A leucine on one of the target's helices lies beneath a cluster of side chains from the starting nanobody, with a patch of strand residues forming another part of the site. The target is a prophage endopeptidase tail family protein from Bacillus, possibly just one domain of it. All structures and binding effects described here come from computational prediction, not from laboratory measurement.

Target sequence: TDDTTGKKSFTFTITKTQENAIEFDLLVIDNILFLDERKFNHQKYYITNVEVRQENNVLRKTVSASHIFSVLLINNYVTETASKKMTIKEAFDIALKGTPFKYVLKASASDFPSVEQENFGDGNSTELVDKIISDYGPELDVDNYKILVYKKIGQKINFTLDSRYNMPGISI

Starting nanobody (VHH): EVQLVESGGGLVQAGESLRLSCAASGSIATMNYAGWYRQPPGKQREGVAAILRSGRAVYAESVKGRFAISKANAKNTVYLQMNSLRPEDTAVYYCKVVKDLDIYWGQGTQVTVSS

Predicted structure:
Amino acid sequence: TDDTTGKKSFTFTITKTQENAIEFDLLVIDNILFLDERKFNHQKYYITNVEVRQENNVLRKTVSASHIFSVLLINNYVTETASKKMTIKEAFDIALKGTPFKYVLKASASDFPSVEQENFGDGNSTELVDKIISDYGPELDVDNYKILVYKKIGQKINFTLDSRYNMPGISI
Amino acid sequence: EVQLVESGGGLVQAGESLRLSCAASGSIATMNYAGWYRQPPGKQREGVAAILRSGRAVYAESVKGRFAISKANAKNTVYLQMNSLRPEDTAVYYCKVVKDLDIYWGQGTQVTVSS
């Protein structure tokens, strides 16, 4: 996962027990997980993959999940295009059109000089945000629907959980 | 925003039945899932049953065969039929709905099963 692009994912392994049977059985593709991270609580993730294994008489799932930032943006297409000298805010306004996401500047506007854009748009929102990162150089973090735009981020939590029991900080 | 109101709790004798209802203020047809949880006296909240959007139901082992979860999308209501009640089923029962990427809980309804 890329810490400065706002893209977040995690993977964990869990073993079915009598105590977690409800939660275990709810771990299916497209269900939602809620993760408490160091900076932000209750972050929303979609389950993107579930591998089920039975080893002896033990049932186990390996679950992968991606933050709504990743999942919702790749599934949104923006038909608008623009060719002009654009501020970073104008670029985000196009890139996020049709999504519930909002741009929140955590740096001075002068930290991101305008860029001459040619045919910016006409792509999925992920591609357009990737181009904003490339063209303007921000570092992104996400808090559910808020895209936090920094000139440079301090430390971010990178995190992969592996548990054969209940998973603290993850809920369903 | 969804508000959930539970009803149907009460005091009953062991072996009797109760039906809990959870009325939602919005559509439940698009929910990811709904469930019933309970908190016995002095214990942590535990899962009882859940029903997925597809209608598939899952149950805790302690209630399998005795409890049945269902939903009526037209009424925006989730039900828990509790049969063959035992004193250990005594708890505050909470409805949970996960919808629109969020979790909603009801206020809880008391179920007391006397021996």

Numbering runs sequentially along each chain, with no antibody scheme. The leucine is the target's L26, contacted by the binder's Y33 in CDR1 and by A50 and L52 in CDR2, while binder V58 rests against target D25. From CDR3, V98, L101 and I103 cover the target's I32, F34, H42, K44 and Y46. Binder Y33 and K96 both hydrogen-bond to the backbone of target I172.

## Mutant 1: D102E

The swap is D102E in CDR3, and the predicted hold on the target is tighter. The aspartate only grazes the target's F34, H42 and K44, whereas the glutamate forms a salt bridge with K44, a strand residue. The charge is unchanged, so the gain probably comes from reach: an extra methylene brings the carboxylate up to the lysine. E102 is carried forward in the best design so far.

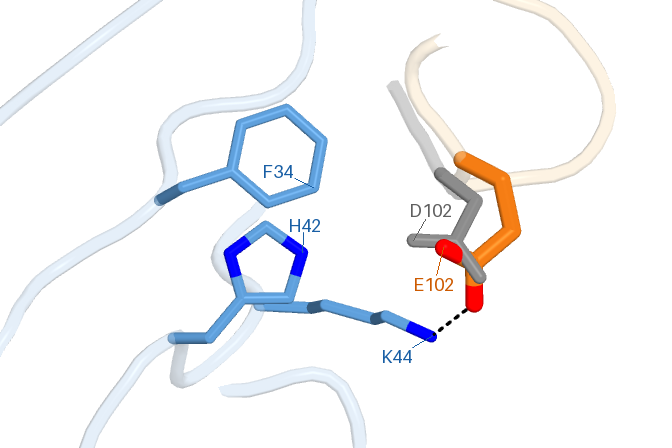
D102E, with the old side chain in gray, the new one in orange, and target residues F34, H42 and K44 in blue. In every panel, a dashed line is a polar contact in that particular model; only those that persist from model to model count as bonds in the text.

## Mutant 2: L52A

The binder is changed by L52A in CDR2, and a large loss of predicted binding follows. The leucine nestles against target L26, but alanine makes no lasting contact. A hydrogen bond appears between the binder's framework residue Y37 and target E23, yet it evidently does not make up for the lost hydrophobic cover. L52 stays.

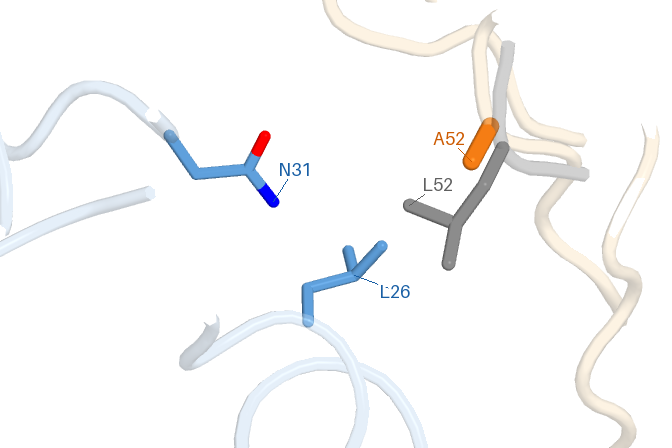
L52A, shown with target residues L26 and N31.

## Mutant 3: V58I

With V58I in CDR2, computed binding moves neither clearly up nor down. Valine contacts target D25, and the larger isoleucine also reaches I22 and L26 on the same helical surface. Meanwhile, binder L52 loses its contact with L26. The new packing seems to be traded for the old, and the swap is not kept.

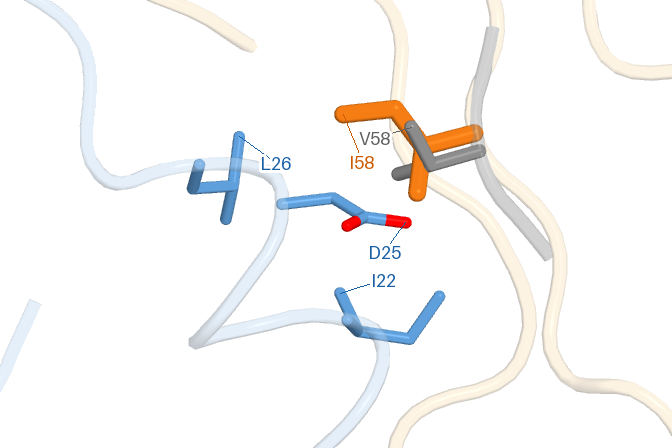
V58I, shown with target residues I22, D25 and L26.

## Mutant 4: R56D

Predicted binding with R56D in CDR2 holds about level. The arginine only brushes target D25, and the aspartate has no consistent partner. Reversing a charge near an acidic residue might be expected to matter, so the indifference suggests that R56 contributes little. The best design so far is unchanged.

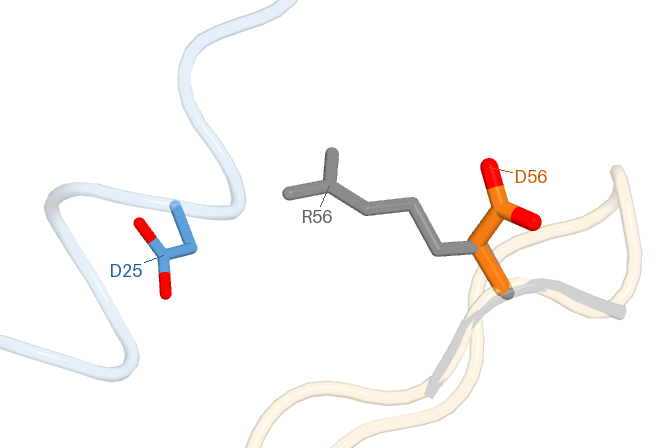
R56D, shown with target residue D25.

## Mutant 5: N32Q, Y33A, Y59F, L101N

Together, N32Q and Y33A in CDR1, Y59F just past the CDR2 turn and L101N in CDR3 greatly weaken modelled binding. No reliable bound arrangement emerges, so only the old contacts can be read. Binder Y33 contacts target L26 and I172, and L101 lies across target I32, K44 and Y46, while N32 and Y59 are peripheral. Shrinking the tyrosine and making the leucine polar could both cost packing, but no single swap can be blamed. None is kept.

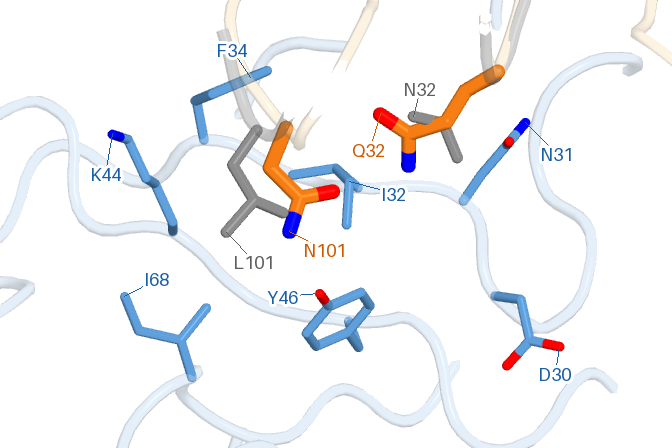
L101N and N32Q laid onto the earlier design's pose, with target residues D30, N31, I32, F34, K44, Y46 and I68.

## Mutant 6: E102M

The swap is E102M in CDR3, and the predicted hold is looser. Methionine is about as long as glutamate but uncharged, and the salt bridge with target K44 gives way to a glancing contact. Read alongside the original aspartate, this suggests that the position needs both length and negative charge. E102 stays.

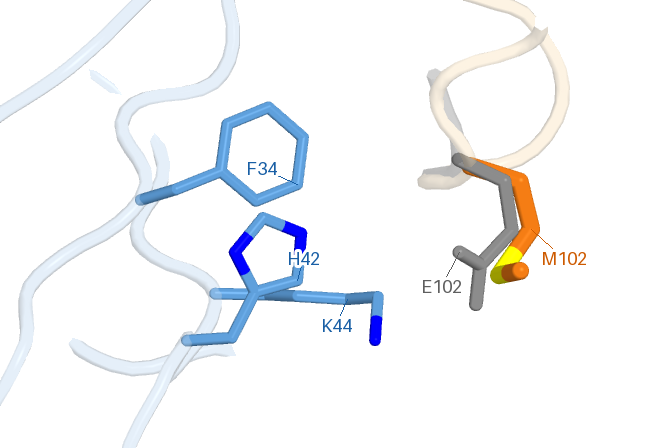
E102M, shown with target residues F34, H42 and K44.

## Mutant 7: L52I

Changing CDR2 by L52I impairs predicted binding, though less than alanine does. Isoleucine is as large and as hydrophobic as leucine, but it branches closer to the backbone and only skims target L26. Leucine's forked tip apparently puts the bulk where L26 can meet it, so shape matters as well as hydrophobicity. L52 again stays.

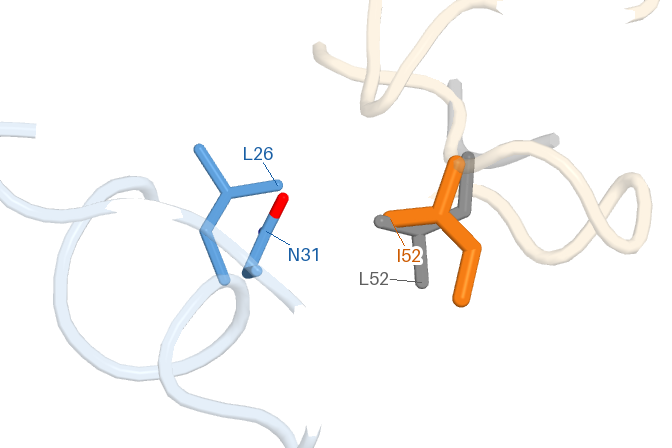
L52I, shown with target residues L26 and N31.

## Mutant 8: N32D, Y33L, Y59V, K96N

With N32D, Y33L, Y59V and the CDR3 swap K96N, computed binding falls sharply, and the model finds no convincing placement for the binder. These swaps replace both Y33 and K96, the binder's hydrogen-bonding partners for the backbone of target I172. N32D also adds an acid near target D30. Either change could contribute, but the effects cannot be separated, and the set is dropped.

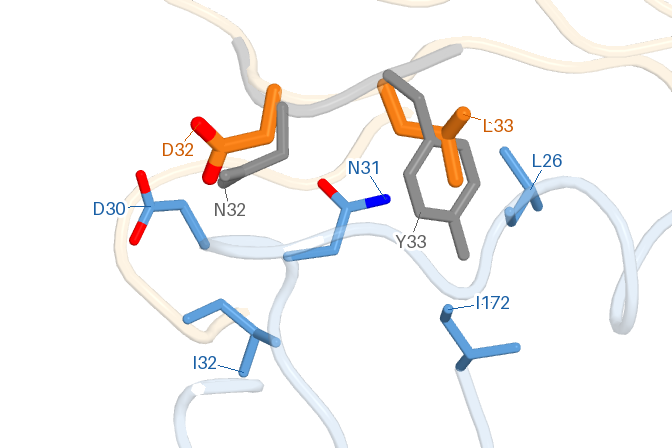
Y33L and N32D laid onto the earlier design's pose, with target residues L26, D30, N31, I32 and I172.

## Mutant 9: N32I, Y33R, R56L, I103L

Predicted binding with N32I, Y33R, R56L and the CDR3 swap I103L worsens greatly, and the bound geometry is too uncertain to interpret. Arginine brings a charge to where binder Y33 meets the hydrophobic L26 and I172 of the target, and I103L reshapes the side chain lying against target F34. These are plausible costs, but neither is tested alone. The best design so far stands.

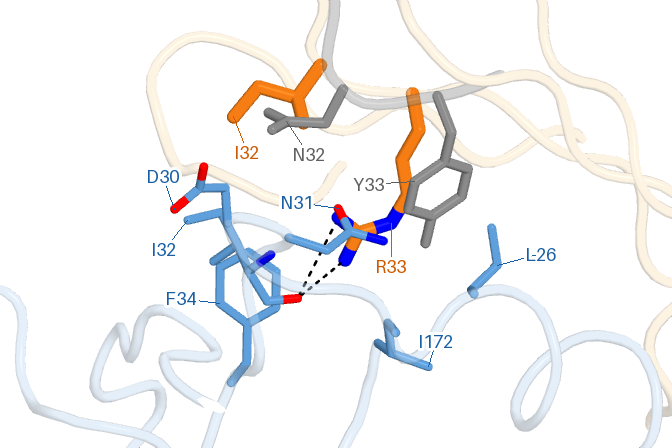
Y33R and N32I, shown with target residues L26, D30, N31, I32, F34 and I172.

## Mutant 10: Y33K, R56K, L101Y, E102V

The combination of Y33K, R56K, L101Y and E102V severely weakens modelled binding and leaves no trustworthy complex. Valine cannot form the salt bridge with target K44, a loss already unfavorable with methionine. A bulky ring in place of binder L101 and a lysine beside target L26 may add to the penalty. None of the swaps is carried forward.

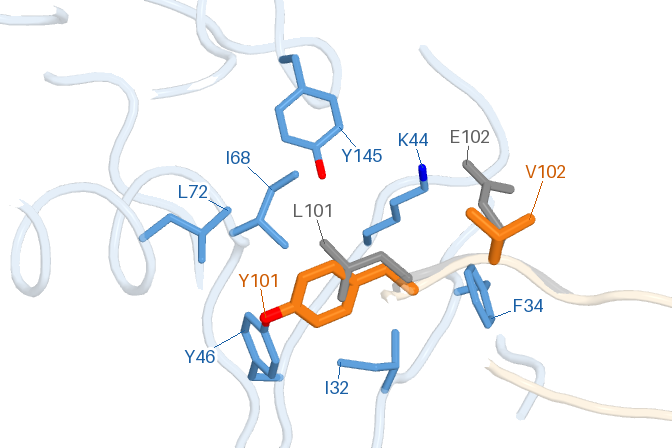
L101Y and E102V laid onto the earlier design's pose, with target residues I32, F34, K44, Y46, I68, L72 and Y145.

## Mutant 11: T30S, N32H, Y33N, R56E

The swaps are T30S, N32H and Y33N in CDR1 with R56E in CDR2, and the predicted hold is tighter. Binder H32 settles against target I32, where the asparagine only grazed D30, N31 and I32. Binder N33 gives up the tyrosine's contacts with target I172, but still meets L26 and now hydrogen-bonds to target N31. Binder L52 gains a contact with V28, in a target loop. Neither S30 nor E56 has a steady partner.

The smaller, neutral residue at 33 and the ring at 32 may let CDR1 fit more closely against the target's strand, although the credit belongs to the set. The tyrosine is evidently replaceable in this context. All four swaps join E102 in the best design so far.

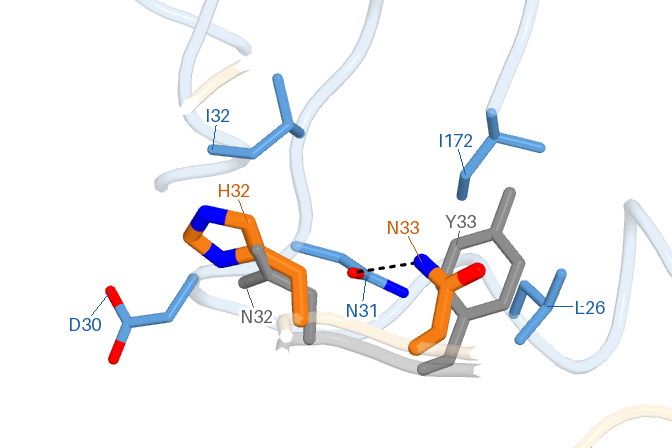
Y33N and N32H, shown with target residues L26, D30, N31, I32 and I172.

## Mutant 12: L52R, V58Y, Y59R, L101V

The binder is changed by L52R, V58Y, Y59R and L101V, and predicted binding is heavily impaired. R52 keeps target V28 but loses L26. V101 still meets target K44 and picks up Y145, but loses I32, Y46 and the backbone hydrogen bond that L101 makes to K44. Binder positions 58 and 59 keep their old partners, D25 and, faintly, I22. The thinner packing at 52 and 101 is the likeliest explanation, though neither is isolated here. The mutant is set aside.

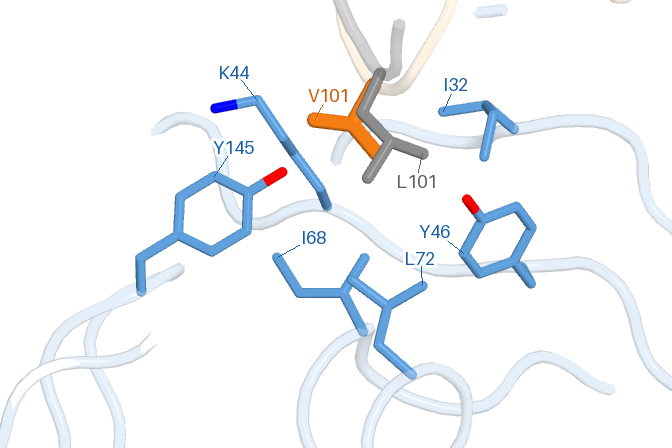
L101V, shown with target residues I32, K44, Y46, I68, L72 and Y145.

## Mutant 13: N33D, L52N, L101R, E102G

With N33D, L52N, L101R and E102G, computed binding drops steeply, and no dependable pose remains. Both binder leucines become polar or charged, glycine removes the salt bridge to target K44, and arginine puts a positive charge near that same lysine. Aspartate at 33 also lacks asparagine's amide donor, which could affect the bond to target N31. Any of these may be responsible, and none is kept.

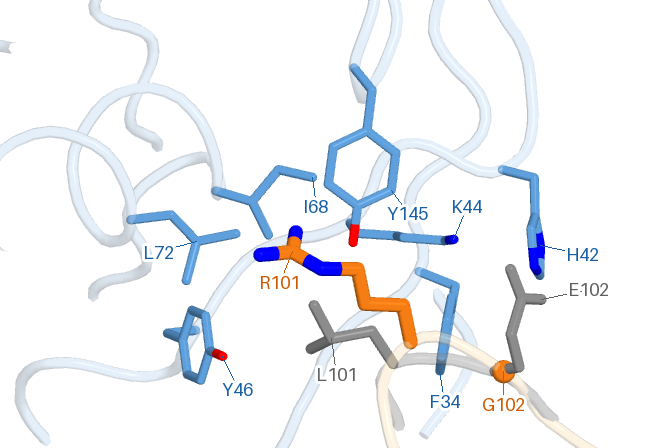
L101R and E102G laid onto the earlier design's pose, with target residues F34, H42, K44, Y46, I68, L72 and Y145.

## Mutant 14: A50Y

Predicted binding with A50Y, at the base of CDR2, is much worse. The tyrosine keeps alanine's contact with target L26 and adds I22, and binder V58 now reaches L26 too. However, binder N33 loses L26 and L52 loses target V28. The large ring probably crowds the space around L26 and shifts its neighbors out of their fit. A50 stays.

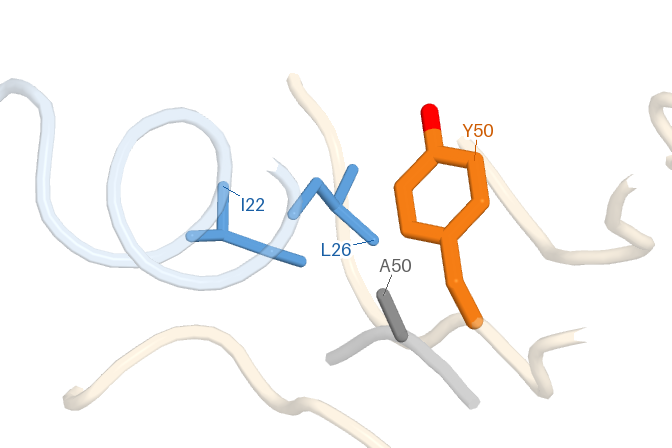
A50Y, shown with target residues I22 and L26.

## Mutant 15: Y59V

Y59V, at the far end of CDR2, leaves modelled binding essentially as it is. Tyrosine and valine both make only marginal contact with target I22, so the ring appears to add little. This also makes Y59V an unlikely sole cause of the loss in mutant 8. The swap is not kept.

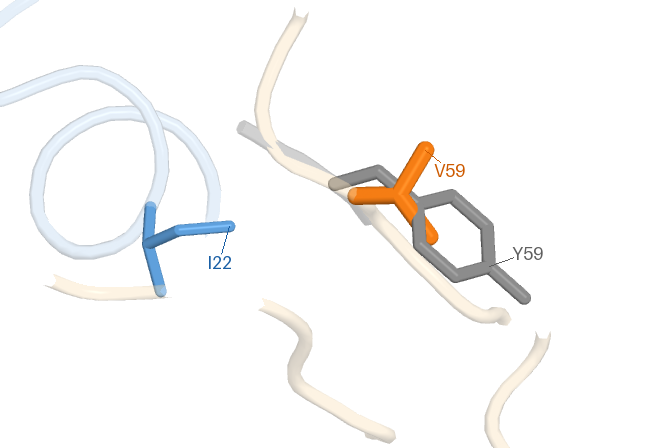
Y59V, shown with target residue I22.

## What the target wants

The best design overall is mutant 11, carrying T30S, N32H, Y33N, R56E and D102E. It is predicted to bind far better than the starting nanobody, with moderate confidence in the modelled interface.

Final nanobody: EVQLVESGGGLVQAGESLRLSCAASGSIASMHNAGWYRQPPGKQREGVAAILRSGEAVYAESVKGRFAISKANAKNTVYLQMNSLRPEDTAVYYCKVVKDLEIYWGQGTQVTVSS

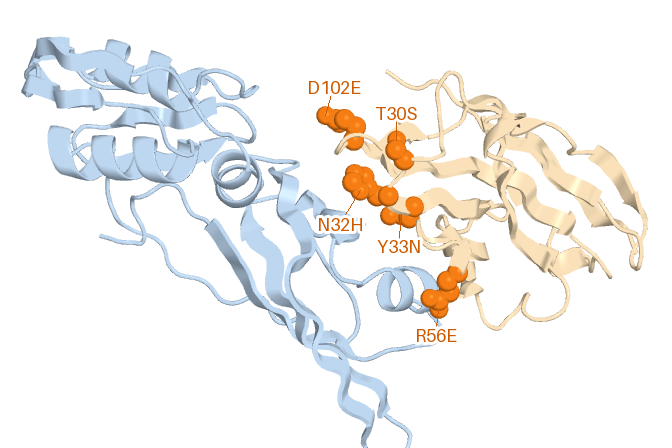
The final complex, with the target in pale blue, the binder in pale orange, and side chains that differ from the start as orange spheres.

Around target L26, the predictions favor a close fit: leucine at binder position 52, which also reaches V28, and a small alanine at 50. At target K44, they favor a long acidic side chain, glutamate, at binder position 102. These preferences rest on single swaps and are the best supported.

The favored CDR1 has histidine at 32 against target I32 and asparagine at 33 bonding to target N31, though these are supported only as part of a set. In CDR3, the best model retains L101 across target I32, K44 and Y46, V98 and I103 against F34, and K96 bonded to the I172 backbone. None of those binder residues is varied alone. Binder positions 56, 58 and 59 tolerate the single swaps tried, without gain.

The predictions argue against shrinking or rebranching binder L52, putting a bulky ring at 50, and shortening or neutralizing E102. Added contacts near target L26 bring no predicted benefit here when they displace the ones already in place.